# A helical minibinder against a Paenibacillus HEPN domain

This site on a HEPN domain-containing protein from Paenibacillus mixes leucine, isoleucine and aromatic side chains with histidines, amides and charges of both signs. A binder has to cover the nonpolar surface while finding partners for the polar groups it takes away from water. All structures and binding outcomes here are computed, and none has been measured.

Target sequence: MENDFCYKIKNYRELAHYHMQLAYFMRNNHQFKTSLILCNLALTSIARALYIYEIRSNSSSQDTIFDDFLLLMHKAPNIDPEIADLVNRIDLLCYSEDGVTIDQKNTDKLIQKTADTLTMVSSKLILPKLK

Starting binder, 73 residues: SSEEKKEKLEQIISAVSLLVKEGNAGLLSIKEVKKAAKAIIKEFSSNNDEEDEEEKEEVKEALKALLKKAEKQ

Here is the predicted structure of the unmutated complex.
């Protein structure tokens, strides 16, 4: 039971990292919207890891994928509002009207904020080694 | 430059394939996979004007086929 939670938390953390690596690659190839989409997927993945981490000792809850990041944030006890704000800002840039041009400077700012957020949340995930 | 173009195309295909695999594994919802993949394909179509139109259409159709396979779950 506890090892299953640890495995899932580690999987979502690794998934967040991998999406972030792809985000850097896509930014370097001037696919700025794709880069930010990958940032949002990284943020969603690390938020799922944090949610599972927070419920692991008090929960009979099942493994449920949340279709919507806002629903995930609503159910998570103490998710930092700064994370929700960042996800919402990126979502608006990526999925609202297609007339908005996403430039490199704005992309780099949001990538940096995403990386900082992943680092901050990852530091809260205190897990025993599984390997 | 030809190698750089090939790497870029491979990474775009890899990104969409990853999303489909994550959806199949239950790590991402089908809604998330569809939303992200469609936006990635749309940006690829818009930003790669120096690509041959026939090659671009072939890649776009391959990405759509991967996404359609994910929808059948």
């Amino acid at each position: 039971m506890e090892n299953d939670f640890c495995y899932k938390i580690k999987n979502y953390r690794e998934l967040a990292h991998y999406h972030m690596q792809l985000a850097y690659f896509m930014r370097n190839n001037h696919q700025f919207k794709t880069s930010l989409i990958l940032c949002n997927l990284a943020l969603t993945s690390i938020a799922r890891a944090l949610y599972i981490y927070e419920i692991r000792s008090n929960s009979s809850s099942q493994d449920t994928i949340f279709d919507d990041f806002l629903l995930l944030m609503h159910k998570a006890p103490n998710i930092d509002p700064e994370i929700a704000d960042l996800v919402n800002r990126i979502d608006l840039l990526c999925y609202s009207e297609d007339g908005v041009t996403i430039d490199q400077k704005n992309t780099d700012k949001l990538i940096q904020k995403t990386a900082d957020t992943l680092t901050m949340v990852s530091s809260k995930l205190i897990l025993p080694k599984l390997k | 430059s030809s190698e750089e173009k090939k790497e870029k195309l491979e990474q775009i295909i890899s990104a969409v394939s990853l999303l489909v695999k994550e959806g199949n594994a239950g790590l991402l919802s089908i809604k998330e996979v569809k939303k992200a993949a469609k936006a990635i394909i749309k940006e690829f179509s818009s930003n790669n004007d120096e690509e041959d139109e026939e090659e671009k259409e072939e890649v776009k159709e391959a990405l759509k086929a991967l996404l359609k396979k994910a929808e059948k779950q």

The binder meets the target with two helices and the loop between them. Each step mutates the current lead, the best design up to that point, and is compared with it.

## The polar contacts of helix 2

Step 1 is K35R. Binder Lys35 forms a salt bridge with target Asp91 and lies against target Tyr95. The variant scores level with the starting design and is not kept. Arginine makes the same contacts, suggesting that either long, positive side chain serves.

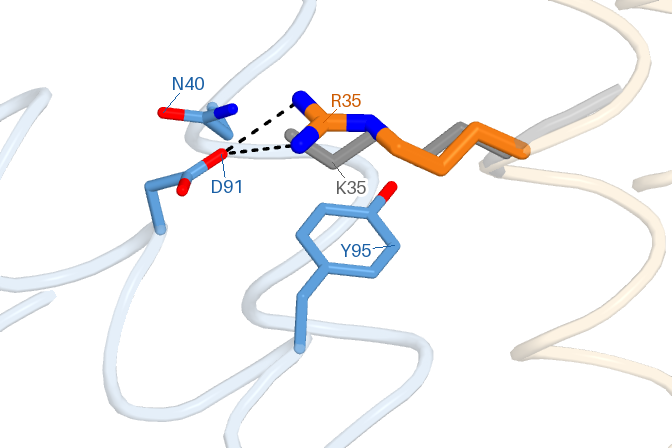
K35R near target Asn40, Asp91 and Tyr95, with the old side chain gray, the new one orange and target residues blue. The close-ups each come from a single predicted structure, whose polar contacts are dashed; some don't hold up in repeat predictions, and the text doesn't count them.

Step 2, K35R+E43D, repeats that mutation and shortens binder Glu43, which touches target Gln31 and Lys33 and hydrogen-bonds to the backbone of Phe32 through Thr34 and to the Thr34 side chain. The pair is predicted to be advantageous and becomes the current lead. Asp43 keeps the Lys33 contact and the bonds to Thr34, Arg35 behaves as before, and binder Ala39 now reaches target Ile37. Since K35R alone makes no difference, E43D probably supplies the gain, perhaps because a shorter side chain gives up less freedom on binding.

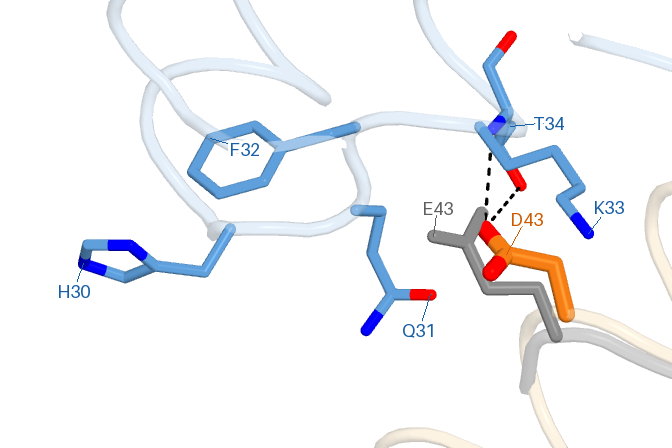
E43D beside target residues His30 through Thr34.

## The nonpolar middle and its polar border

In step 3, Q11V replaces binder Gln11, which rests on target Phe25. The mutation is predicted to be tolerated, without benefit, so the lead stands. Valine touches target Met26 as well as Phe25, but the extra contact brings no evident gain.

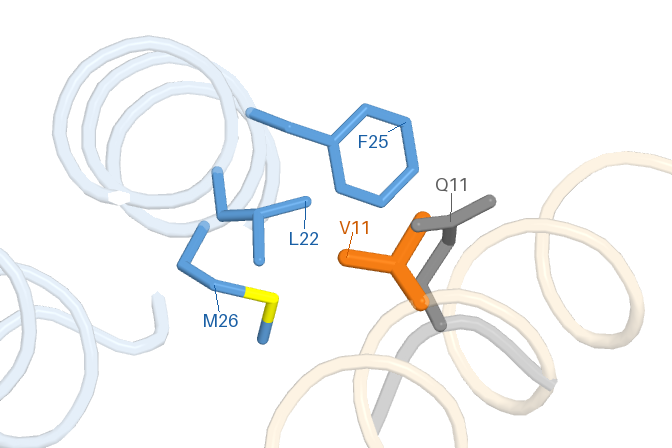
Q11V with target Leu22, Phe25 and Met26.

Step 4, L19A, trims binder Leu19, a neighbor of target Leu41. The variant scores far below the current lead and is dropped. No reliable binding arrangement emerges, so its contacts cannot be read. Removing most of the leucine may leave a gap at the interface or between the binder's own helices.

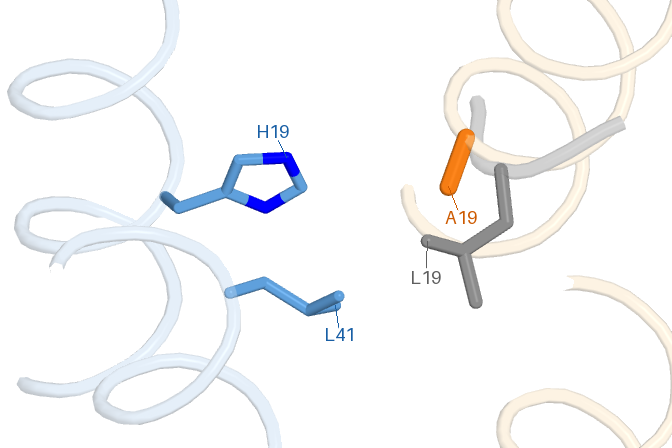
L19A laid onto the earlier pose, near target His19 and Leu41.

Step 5 tries D43L on the binder aspartate that touches target Lys33 and hydrogen-bonds to Thr34. This is predicted to be severely damaging and is discarded. The model cannot place the binder with confidence. Leucine resembles aspartate in shape but accepts no hydrogen bonds through its side chain, which likely leaves the target's polar groups unsatisfied.

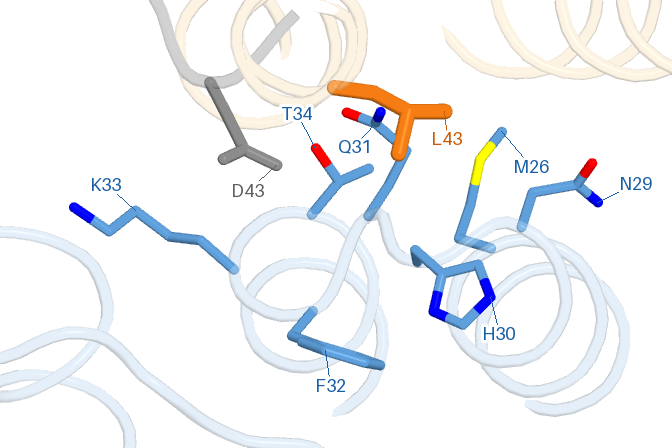
D43L superimposed on the earlier pose, beside target Met26 and Asn29 through Thr34.

Step 6 returns to binder Leu19 and its contact with target Leu41, this time with L19Q. The variant scores below the lead, which is retained. Gln19 finds no lasting partner and the binder shifts, losing contacts from its Glu7 to target Phe25 and from its Glu22 to target Leu15, while gaining others at target Asn11, Leu15 and Gln31. Together with the alanine result, this suggests that position 19 needs both bulk and nonpolar character.

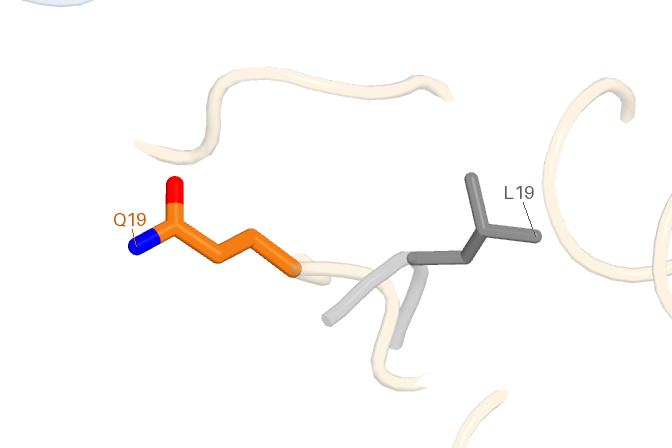
L19Q with the old binder laid onto the new pose, and no target residue close enough to draw.

## Around the target's Tyr12, Tyr18, His19 and Arg48

Step 7 combines E22I+E32M+R35K. Binder Glu22 touches target Leu15 and hydrogen-bonds to His19, binder Glu32 pairs with target Arg48, and binder Arg35 meets target Asp91 and Tyr95. The combination is predicted to destabilize the complex greatly and is rejected. It yields no trustworthy pose. Lysine served at position 35 earlier, so suspicion falls on the loss of the carboxylates, though their effects cannot be separated.

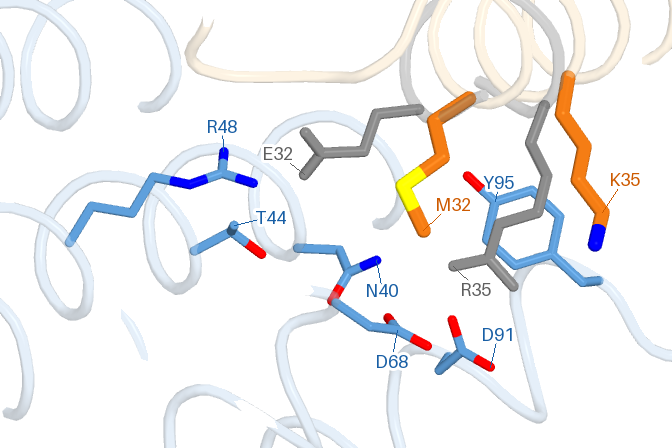
E32M and R35K laid onto the earlier pose, with target residues including Arg48, Asp91 and Tyr95.

Step 8 is L18N, where binder Leu18 lies against target Tyr18 and His19. The variant scores above the current lead and replaces it. Asn18 still touches the tyrosine and now hydrogen-bonds to it, a plausible source of the gain. Binder Leu19 also loses contact with target Leu41, hinting that its value lies partly in supporting the binder's own fold.

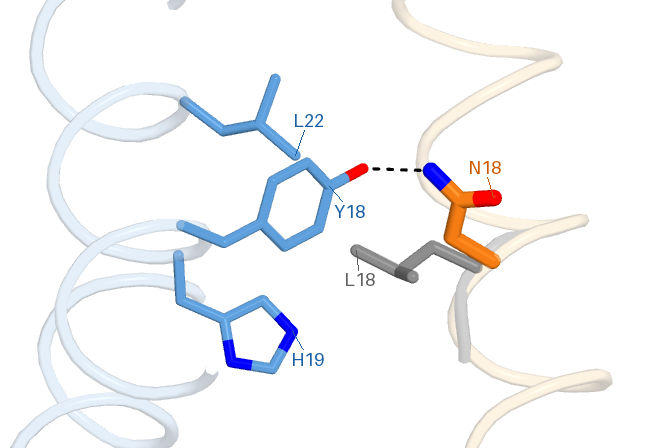
L18N with target Tyr18, His19 and Leu22.

In step 9, E32K+D43N changes the binder's salt-bridge partner for target Arg48 and the aspartate bonded to target Thr34. The prediction is strongly damaging, and neither mutation is kept. Lys32 lies against target Leu41 and Thr44 with no salt bridge. Asn43 bonds to target Gln31 and Thr34 but no longer to the Thr34 backbone. Binder Leu19 regains target Leu41, while binder Leu27 loses its backbone bond to target Tyr12. Repulsion from Arg48 and the lost charge at position 43 could both contribute.

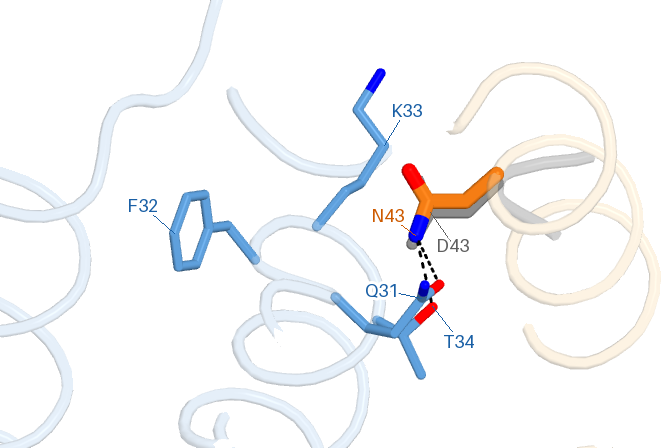
D43N beside target Gln31, Phe32, Lys33 and Thr34.

Step 10 is E7G+L27P. Binder Glu7 only grazes target Phe25, while binder Leu27 nestles against target Tyr12 and Leu15 and bonds to Tyr12 through its backbone. This pair scores far below the lead and is set aside. Pro27 preserves those contacts, Gly7 has no stable partner, and binder Lys8 reaches target Phe25. Binder Glu22 loses its hydrogen bond to target His19. Glycine may loosen the helix, or proline may strain the loop.

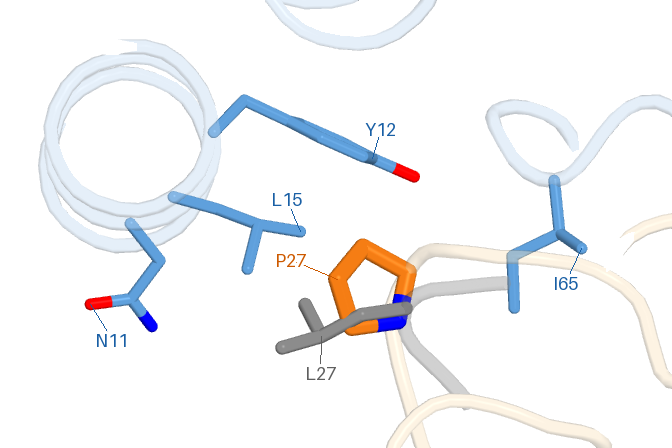
L27P with target Asn11, Tyr12, Leu15 and Ile65.

## Helix 1 and the binder's loops

Step 11 makes K8L+L9A+Q11V. Binder Lys8 touches target Asn29, binder Leu9 has no consistent target contact, and binder Gln11 rests on target Phe25. Together the mutations are predicted to stabilize the complex, and all three enter the current lead. Leu8 touches target Asn29 and Gln31, Val11 stays on Phe25, and Ala9 remains out of contact. Binder Asn47 also reaches target Gln31. Closer packing at this end may explain the gain, but no single mutation can claim it, and Q11V alone was neutral in an earlier lead.

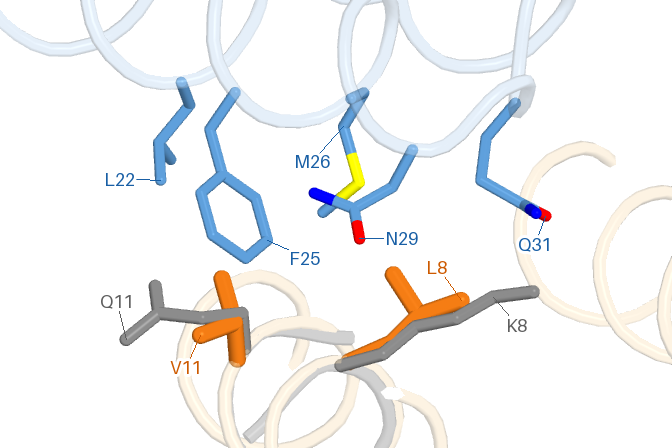
K8L and Q11V near target Phe25, Met26, Asn29 and Gln31.

Step 12, E50D, shortens binder Glu50, a loop residue with no regular target partner. The variant scores about even with the lead and is not adopted. Asp50 likewise stays clear of the target and keeps the same charge, so little effect would be expected.

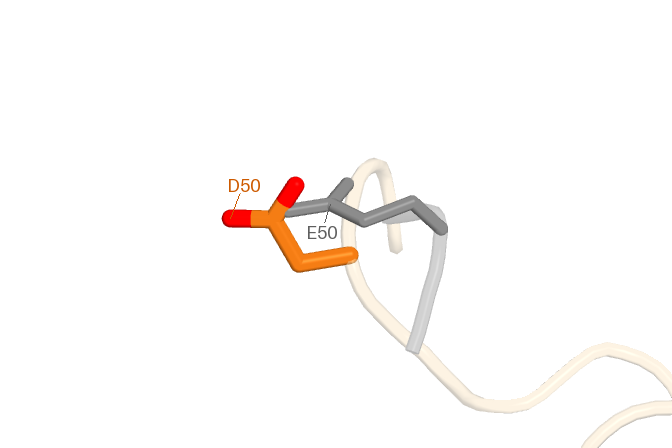
E50D, with no target residue near enough to be shown.

Step 13 pairs S29T+E50D, at binder loop positions that both lack a steady target contact in the current lead. They are predicted to be tolerated, and the lead is unchanged. Asp50 stays away, while Thr29 brushes target Arg48, Phe66, Asp67 and Asp68, apparently too lightly to matter.

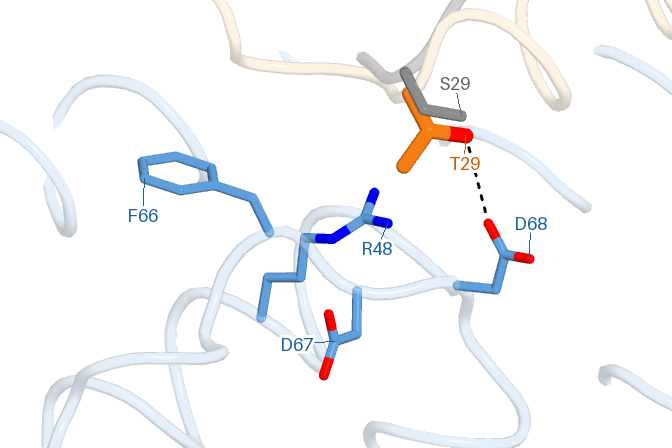
S29T near target Arg48, Phe66, Asp67 and Asp68.

Step 14, E7K, reverses the charge of binder Glu7, which lies on target Phe25. The predicted effect is neutral, so glutamate stays. Lysine touches the same ring, suggesting that the contact uses the side chain's carbon atoms and depends little on charge.

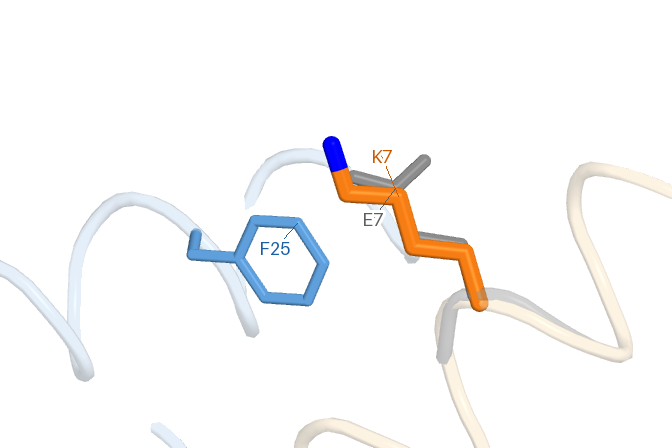
E7K beside target Phe25.

Step 15 is E7Y+N18Y, changing binder Glu7 on target Phe25 and binder Asn18, which touches and hydrogen-bonds to target Tyr18. The variant scores on a par with the lead and is not carried forward. Each new tyrosine meets the same aromatic partner, but the hydrogen bond disappears. Ring packing may compensate, at either position, so that bond does not appear essential.

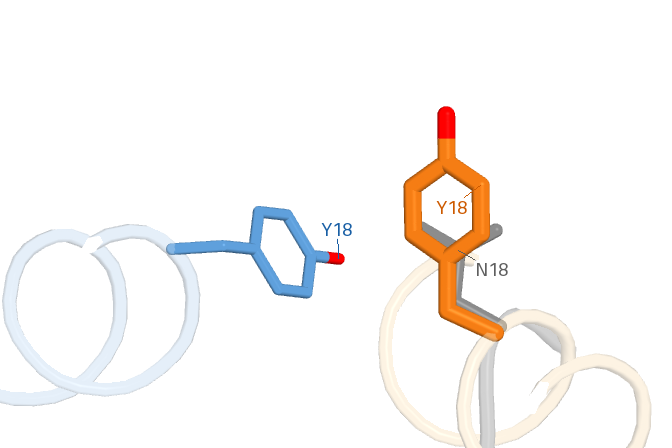
N18Y beside target Tyr18.

## The connecting loop and the face of helix 2

Step 16 combines L27W+E32S+A36V. Binder Leu27 engages target Tyr12 and Leu15, binder Glu32 pairs with target Arg48, and binder Ala36 skims target Ile37, Leu41 and Tyr95. The set is predicted to be highly damaging and is abandoned. No dependable complex is modelled. Crowding by tryptophan or valine and loss of the salt bridge are all possible causes.

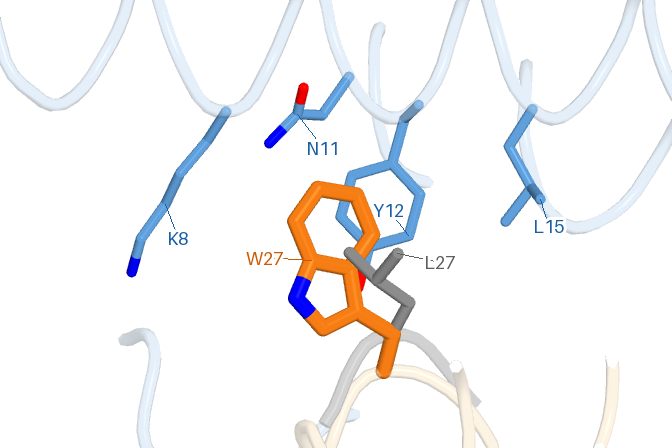
L27W overlaid on the earlier pose, with target Lys8, Asn11, Tyr12 and Leu15.

Step 17, A36K+I40A, enlarges binder Ala36, in light contact with target Ile37, Leu41 and Tyr95, and shrinks binder Ile40, which sits on target Thr34 and Ile37. The variant scores far below the lead and is not kept. Lys36 presses on Ile37 and Tyr95, while Ala40 hardly reaches its partners. The binder shifts toward new contacts with target Leu22 and Met26, its Asn18 leaves target Tyr18, and its Glu22 leaves target Leu15. Redistributing bulk along helix 2 probably unseats helix 1 too.

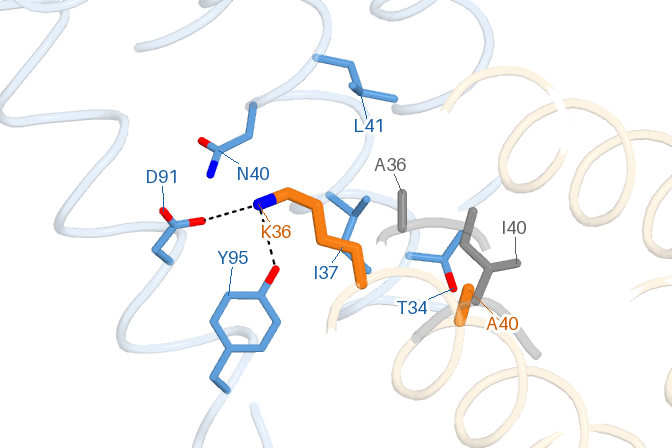
A36K and I40A with target residues including Thr34, Ile37, Leu41 and Tyr95.

## What this target wants

The best design comes from step 11 and carries K8L+L9A+Q11V+L18N+K35R+E43D. It scores far above the starting binder, with a confidently predicted interface.

Final sequence: SSEEKKELAEVIISAVSNLVKEGNAGLLSIKEVKRAAKAIIKDFSSNNDEEDEEEKEEVKEALKALLKKAEKQ

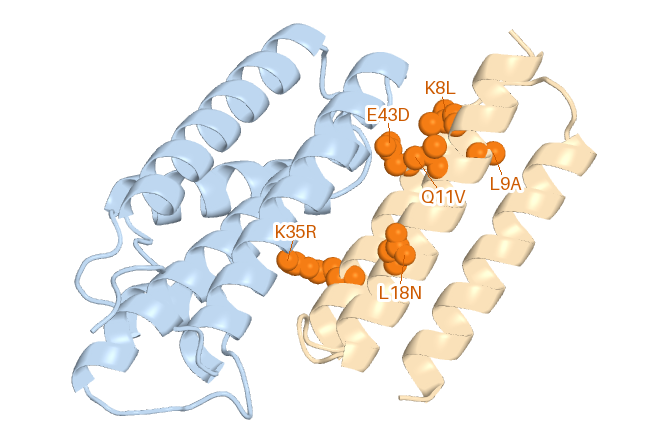
The final complex, with the target pale blue, the binder pale orange and side chains that differ from the start as orange spheres.

The predictions favor aspartate at binder position 43, bonded to target Thr34, and either lysine or arginine at position 35, facing target Asp91 and Tyr95. They also favor keeping binder Glu22 against target His19 and binder Glu32 against target Arg48, although these were changed only in combinations.

On helix 1, the favored design has Leu8 by target Asn29 and Gln31, Val11 on target Phe25, and the untested Ile12 on target Met26. Asparagine at binder position 18 is predicted to suit target Tyr18 better than leucine, and tyrosine may also serve. Binder positions 7, 29 and 50 appear permissive of the side chains tried, except possibly glycine at 7.

The predictions argue against shrinking binder Leu19 or making it polar, and against leucine at position 43. Less certainly, because the evidence comes from combined mutations, they favor keeping binder Leu27 on target Tyr12 and Leu15, a small residue at position 36, and binder Ile40 on target Thr34 and Ile37.